Interviewer: A tyrosine on one of the target's helices lies between the first and third loops of a nanobody. The target is a DUF7344 domain-containing protein from Halorussus marinus: MPEYALADERADDVSAAFELLSSARRRGVLYAADRGTETSVEALAERIATWLGDPDASTVALSLRHTHLPKLADAGVVEYDSERGTVELTDGVSDLEPYLASISDSDAGRTSGRRASELNA

The starting nanobody is: EVQLVESGGGLVQPGGSLRLSCAASDYLYKFNAIGWYRQAPGKGREFVAAIIGDGSTEYADSVKGRFTISRDNSKNTVYLQMNSLRAEDTAVYYCAAGRWTSSGYGYWGQGTQVTVSS

The predicted pose of the binder on its target:
């Protein structure tokens, strides 16, 4: 790790968090996966595709395997078993929670027009 | 597995106040809607109030101006402040949540009884 961490260590952490959260598909993983329970890549891909309105869950699954899950795993926020095709959130997600709480406006806009009273009870 | 646990129900006189809490076992950011339904004896469940993911709030007409929903993300908790309570508010109040990746409320608490009676 470079030893040039200046007074902006907080700023570097913020930049890393926003880079990690810049992808709707990576945010979708963090929305749909759980701690303490494994979820398959295929199930995540279907849920993410549904959320994003993308009819091709197979393409979402491919991007999860090749790009997004490795990146989230390298950041310590998921455990990704590529052999079994399973994903689990780790306690590392707590570092992202304040940013995710803040970002939800943009992701709510993707479902704009839905009233909470109109959801199936 | 997400669990929702309500608390704060009880017996109160008309015109009184109660504050309900709903503690979630996971982060609130996972929900595109979280809020409250209620069910009076012999009736179906009815919507009371909710917060959606962007922080905006919705209320049933019957509670507007009397009830306030709020949340504390650091505690994974949603609140319902109920003021000016009336006998018709008597019901079991349920916390309900829907995840971003679903079209409905898939998670429900056990309910907390609110009774408004002199």
């Amino acid at each position: 790790m470079p030893e040039y961490a200046l007074a902006d260590e907080r700023a570097d952490d913020v930049s890393a968090a926003f880079e990690l959260l810049s992808s709707a598909r990576r945010r979708g993983v963090l929305y749909a996966a759980d701690r303490g329970t494994e979820t398959s890549v295929e199930a995540l891909a279907e849920r993410i595709a549904t959320w994003l309105g993308d009819p091709d869950a197979s393409t979402v699954a491919l991007s999860l395997r090749h790009t997004h899950l490795p990146k989230l795993a390298d950041a310590g926020v998921v455990e990704y078993d590529s052999e079994r095709g399973t994903v689990e959130l780790t306690d590392g997600v707590s570092d992202l929670e304040p940013y995710l709480a803040s970002i939800s406006d943009s992701d709510a806009g993707r479902t704009s027009g839905r009233r909470a009273s109109e959801l199936n009870a | 597995e997400v669990q929702l646990v309500e608390s704060g129900g009880g017996l109160v006189q008309p015109g009184g106040s109660l504050r309900l809490s709903c503690a979630a076992s996971d982060y609130l950011y996972k929900f595109n809607a979280i809020g409250w339904y209620r069910q009076a004896p012999g009736k179906g469940r009815e919507f009371v109030a909710a917060i959606i993911g962007d922080g905006s709030t919705e209320y049933a007409d019957s509670v507007k101006g009397r009830f306030t929903i709020s949340r504390d993300n650091s505690k994974n908790t949603v609140y319902l402040q109920m003021n000016s309570l009336r006998a018709e508010d008597t019901a079991v109040y349920y916390c309900a949540a829907g995840r971003w990746t679903s079209s409905g409320y898939g998670y429900w608490g056990q309910g907390t009884q609110v009774t408004v009676s002199s």

How should we read the site?

Designer: That tyrosine is target Y31, with numbering sequential along each chain rather than by an antibody scheme. The site spans helices and loops, including the target's tail. All structures and outcomes here are predictions, and real binding may differ.

Interviewer: What does D54G do in the binder's CDR2?

Designer: Predicted binding is stronger, making this mutant the incumbent, the design to beat. D54 presses against target D105, acid beside acid. Glycine removes that likely repulsion and forms a backbone hydrogen bond to target S104.

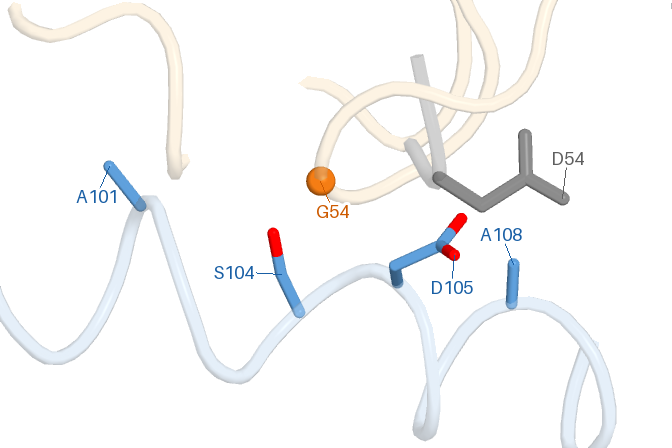
D54G near target S104 and D105, with the old side chain gray, the new orange and target residues blue. These views use one predicted model apiece and draw its polar contacts as dashes; only those that persist from model to model count as bonds in the text.

Interviewer: And Y27N+G55R, in CDR1 and CDR2?

Designer: The predicted effect is negative, so the incumbent stays. Y27 lies against target V93, S94 and E97, whereas asparagine offers only a hydrogen bond to E97. R55, like the glycine, hardly reaches target D105. Lost aromatic packing is a plausible cause.

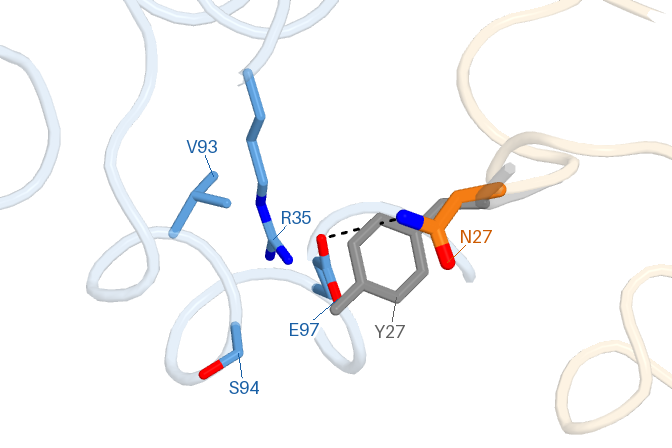
Y27N beside target V93, S94 and E97.

Interviewer: What about Y29W+G53S, in the same loops?

Designer: Predicted binding is much weaker, and the mutant is dropped. Y29 nestles among target L30, Y31, E97 and L100 and hydrogen-bonds to the L30 backbone, while G53 skims target S104, D105 and A108. Either larger residue could crowd the interface, but no reliable complex emerges to show it.

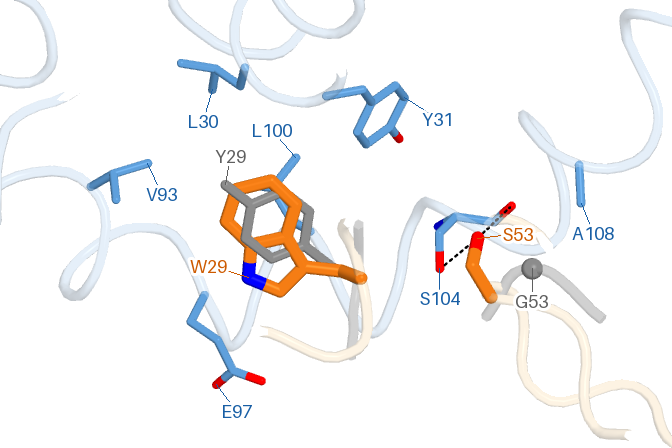
Y29W+G53S with target L30, Y31, E97, L100 and S104.

Interviewer: How does K30N+G55N fare?

Designer: Its predicted effect is strongly negative, and neither replacement stays. In CDR1, K30 forms a salt bridge with target D34 and a hydrogen bond to the target's A33 backbone. Short, neutral asparagine cannot supply that charge, though the uncertain placement and the second replacement leave the cause open.

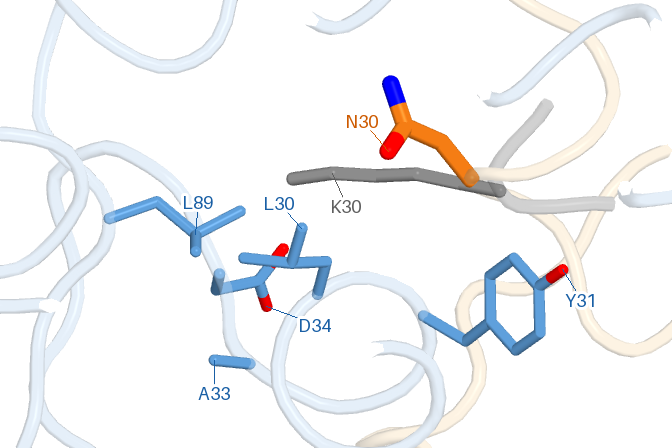
K30N near target A33 and D34.

Interviewer: Suppose we take E58F+W100I, in CDR2 and CDR3?

Designer: Predicted binding is essentially unchanged, so the incumbent holds. F58 rests on target A116, giving up glutamate's salt bridge to R115 and hydrogen bonds to A116 and S117. I100 keeps tryptophan's contacts with target Y31, S104, D107 and A108 and adds W51. A gain may be offsetting a loss.

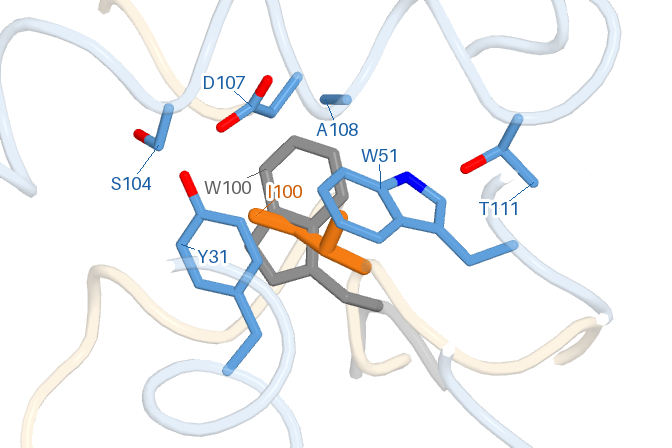
W100I among target Y31, W51, S104, D107 and A108.

Interviewer: What happens with D26H+Y27W in CDR1?

Designer: Weaker predicted binding rules it out. Histidine removes an acid near target D34 but gives up the salt bridge to target R35. W27 covers the same patch as tyrosine, so the bigger ring finds no new partner.

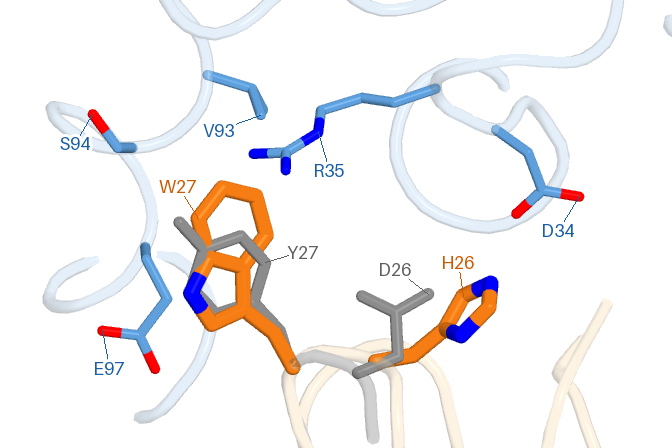
D26H+Y27W near target D34, R35, V93, S94 and E97.

Interviewer: And S56H+T101G, in CDR2 and CDR3?

Designer: The predicted effect is positive, and both join the incumbent. S56 loses its hydrogen bonds to target D105 and T101 its packing on target A32 and R47, with neither newcomer making lasting contact. Elsewhere, binder framework R71 gains a salt bridge to D105 and binder W100 shifts toward A32, so the benefit may be indirect.

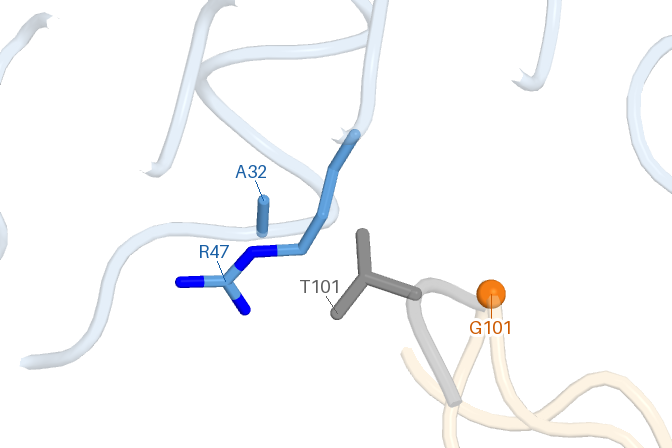
T101G beside target A32 and R47.

Interviewer: What does I52L+G53I do in CDR2?

Designer: Predicted binding becomes far weaker, and the incumbent remains. Both gain packing, L52 on target A116 and I53 on target S104, but binder R99 loses hydrogen bonds to the backbone of target Y31 and A33. The added bulk may displace the binder.

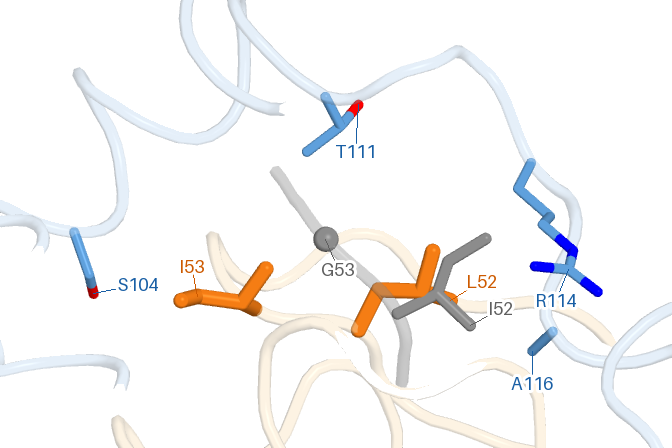
I52L+G53I near target S104 and A116, with the old binder laid onto the new pose.

Interviewer: How about Y29F+G54F?

Designer: A large negative predicted effect excludes it. F29 lacks the hydroxyl for bonding to target L30, and F54 adds a ring where the binder's backbone hydrogen-bonds to that of target D105. Without a dependable model of the complex, either could be responsible.

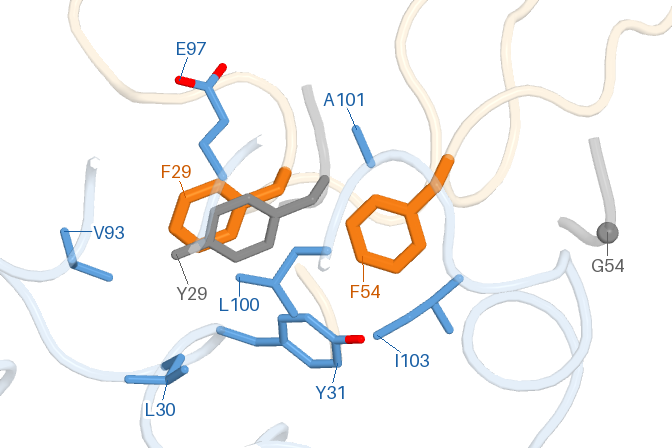
Y29F+G54F with target L30, Y31, E97, L100 and A101.

Interviewer: And G54L+S103K, in CDR2 and CDR3?

Designer: Predicted binding is far weaker, so it is discarded. S103 has no persistent target contact to lose, whereas leucine may crowd the close approach to target D105. That remains an inference, because the mutant cannot be placed with confidence.

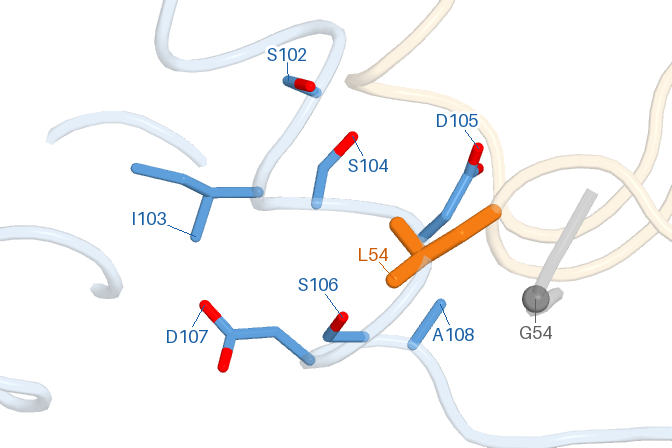
G54L near target S104 and D105, with the mutant laid onto the earlier design's pose.

Interviewer: What does Y29T do alone?

Designer: The predicted effect is strongly negative, and tyrosine stays. No trustworthy binding arrangement emerges. Threonine has a hydroxyl, but is probably too short to reach the target's L30 backbone or fill the space among Y31, E97 and L100.

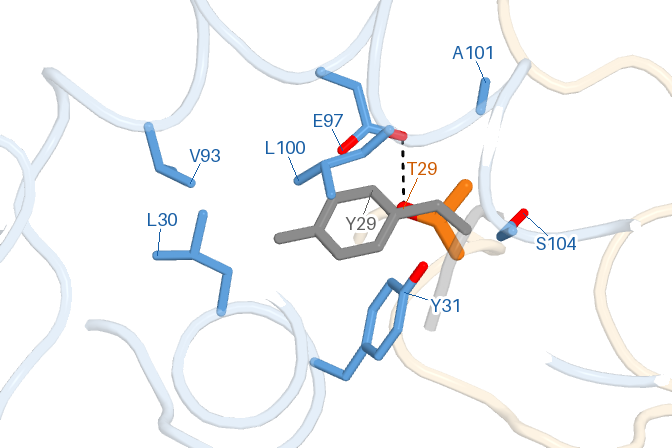
Y29T among target L30, Y31, E97 and L100.

Interviewer: What about N32A+G98A, in CDR1 and CDR3?

Designer: Stronger predicted binding makes this the incumbent. Neither original residue holds the target, and of the alanines only A98 grazes it, at L119. Binder W100 regains target S104, D107 and A108, perhaps because the loops settle differently, but direct contacts explain little.

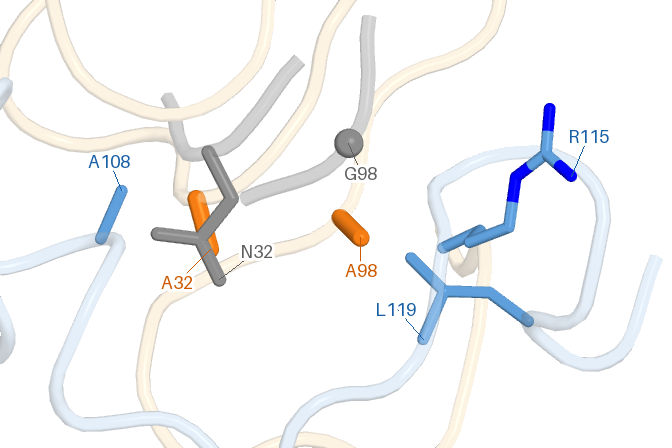
N32A+G98A near target A108, R115 and L119.

Interviewer: And A33Y+G55N, in CDR1 and CDR2?

Designer: Here the predicted effect is positive, and both are kept. Alanine only brushes target A116 and L119, while tyrosine packs against both and hydrogen-bonds to the target's R114 backbone. N55 retains the backbone bond to target D105 and adds packing. Either may contribute, and asparagine is evidently tolerated here, which casts suspicion on K30N in the earlier pair.

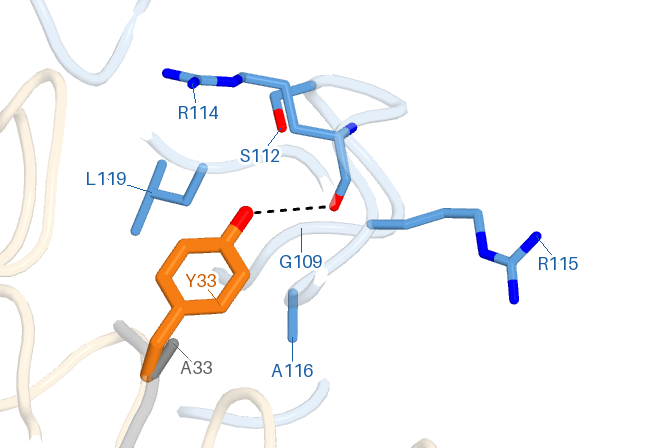
A33Y beside target R114, A116 and L119.

Interviewer: What does G54F do by itself?

Designer: Predicted binding is much weaker, so glycine remains. The ring contacts target A101 and D105, but the backbone bond to target S104 disappears, as do binder Y29's bond to L30 and binder W100's to R47. Bulk here seems to disturb all three loops.

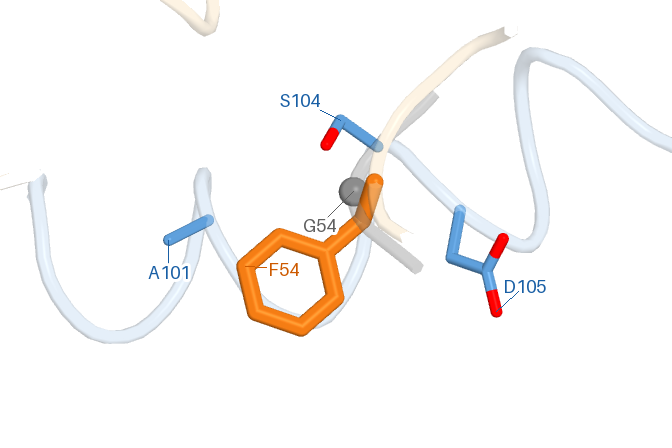
G54F against target A101, S104 and D105.

Interviewer: How does G53A+S103Y compare?

Designer: Its predicted effect is negative, leaving the incumbent in place. A53 gains packing on target A108. In the incumbent, S103 now makes backbone hydrogen bonds to target R114 and N120, which tyrosine exchanges for contact with target T50. Binder Y29 also loses its bond to L30. The new packing apparently fails to compensate.

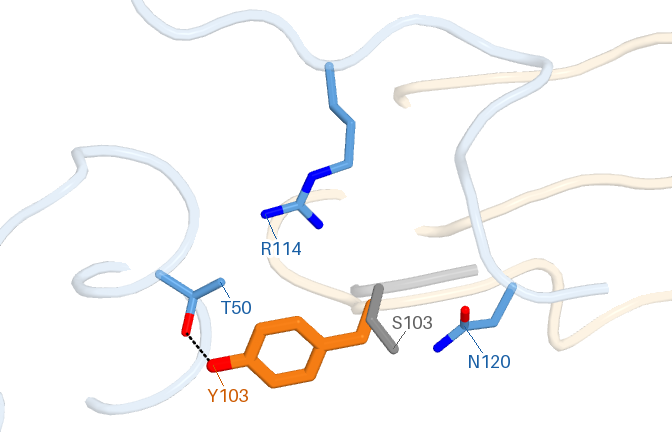
S103Y with target T50, R114 and N120.

Interviewer: And Y105F, in CDR3?

Designer: Predicted binding is about the same, and the incumbent stands. Phenylalanine loses the hydrogen bond to the target's A116 backbone, keeps the L119 packing and backbone pairing with N120, and adds A121. The hydroxyl appears dispensable.

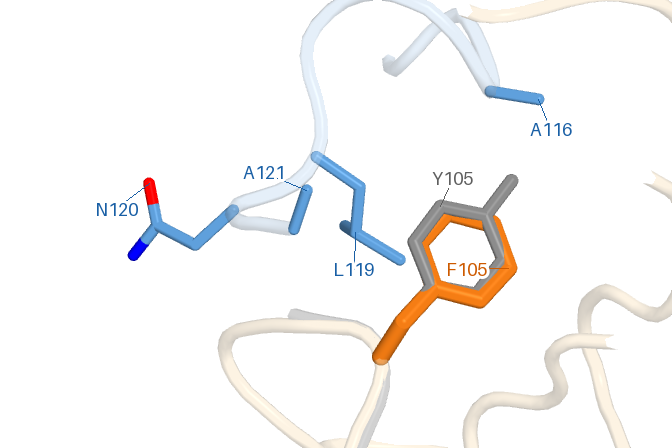
Y105F near target A116, L119, N120 and A121.

Interviewer: Which design comes out best overall?

Designer: The one carrying N32A+A33Y+D54G+G55N+S56H+G98A+T101G, with far stronger predicted binding than the start and a confidently modelled interface: EVQLVESGGGLVQPGGSLRLSCAASDYLYKFAYIGWYRQAPGKGREFVAAIIGGNHTEYADSVKGRFTISRDNSKNTVYLQMNSLRAEDTAVYYCAAARWGSSGYGYWGQGTQVTVSS

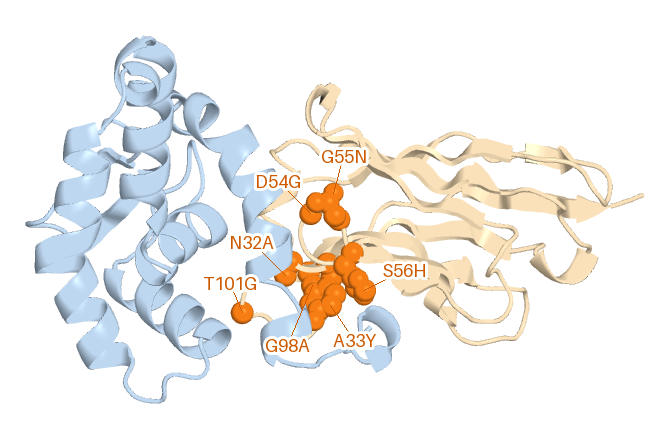
The final complex, with the target pale blue, the binder pale orange and side chains that differ from the start as orange spheres.

Interviewer: What does this target want from a binder?

Designer: Against its helices, the predictions favor tyrosine at binder position 29, aromatic packing at 27 and a large hydrophobe at 100. Positive K30 and R99 pair with target D34. The target's tail suits rings at binder 33 and 105, with framework Y37, F47 and W108 alongside. Binder E58 complements target R115, although a mutant lacking it holds level.

Near target S104 and D105, the predictions favor glycine at binder 54 over an acid or a bulky residue. They also lean toward glycine at 53 and serine at 103, though those are only replaced in pairs. Avoid adding packing at the expense of hydrogen bonds involving the backbone.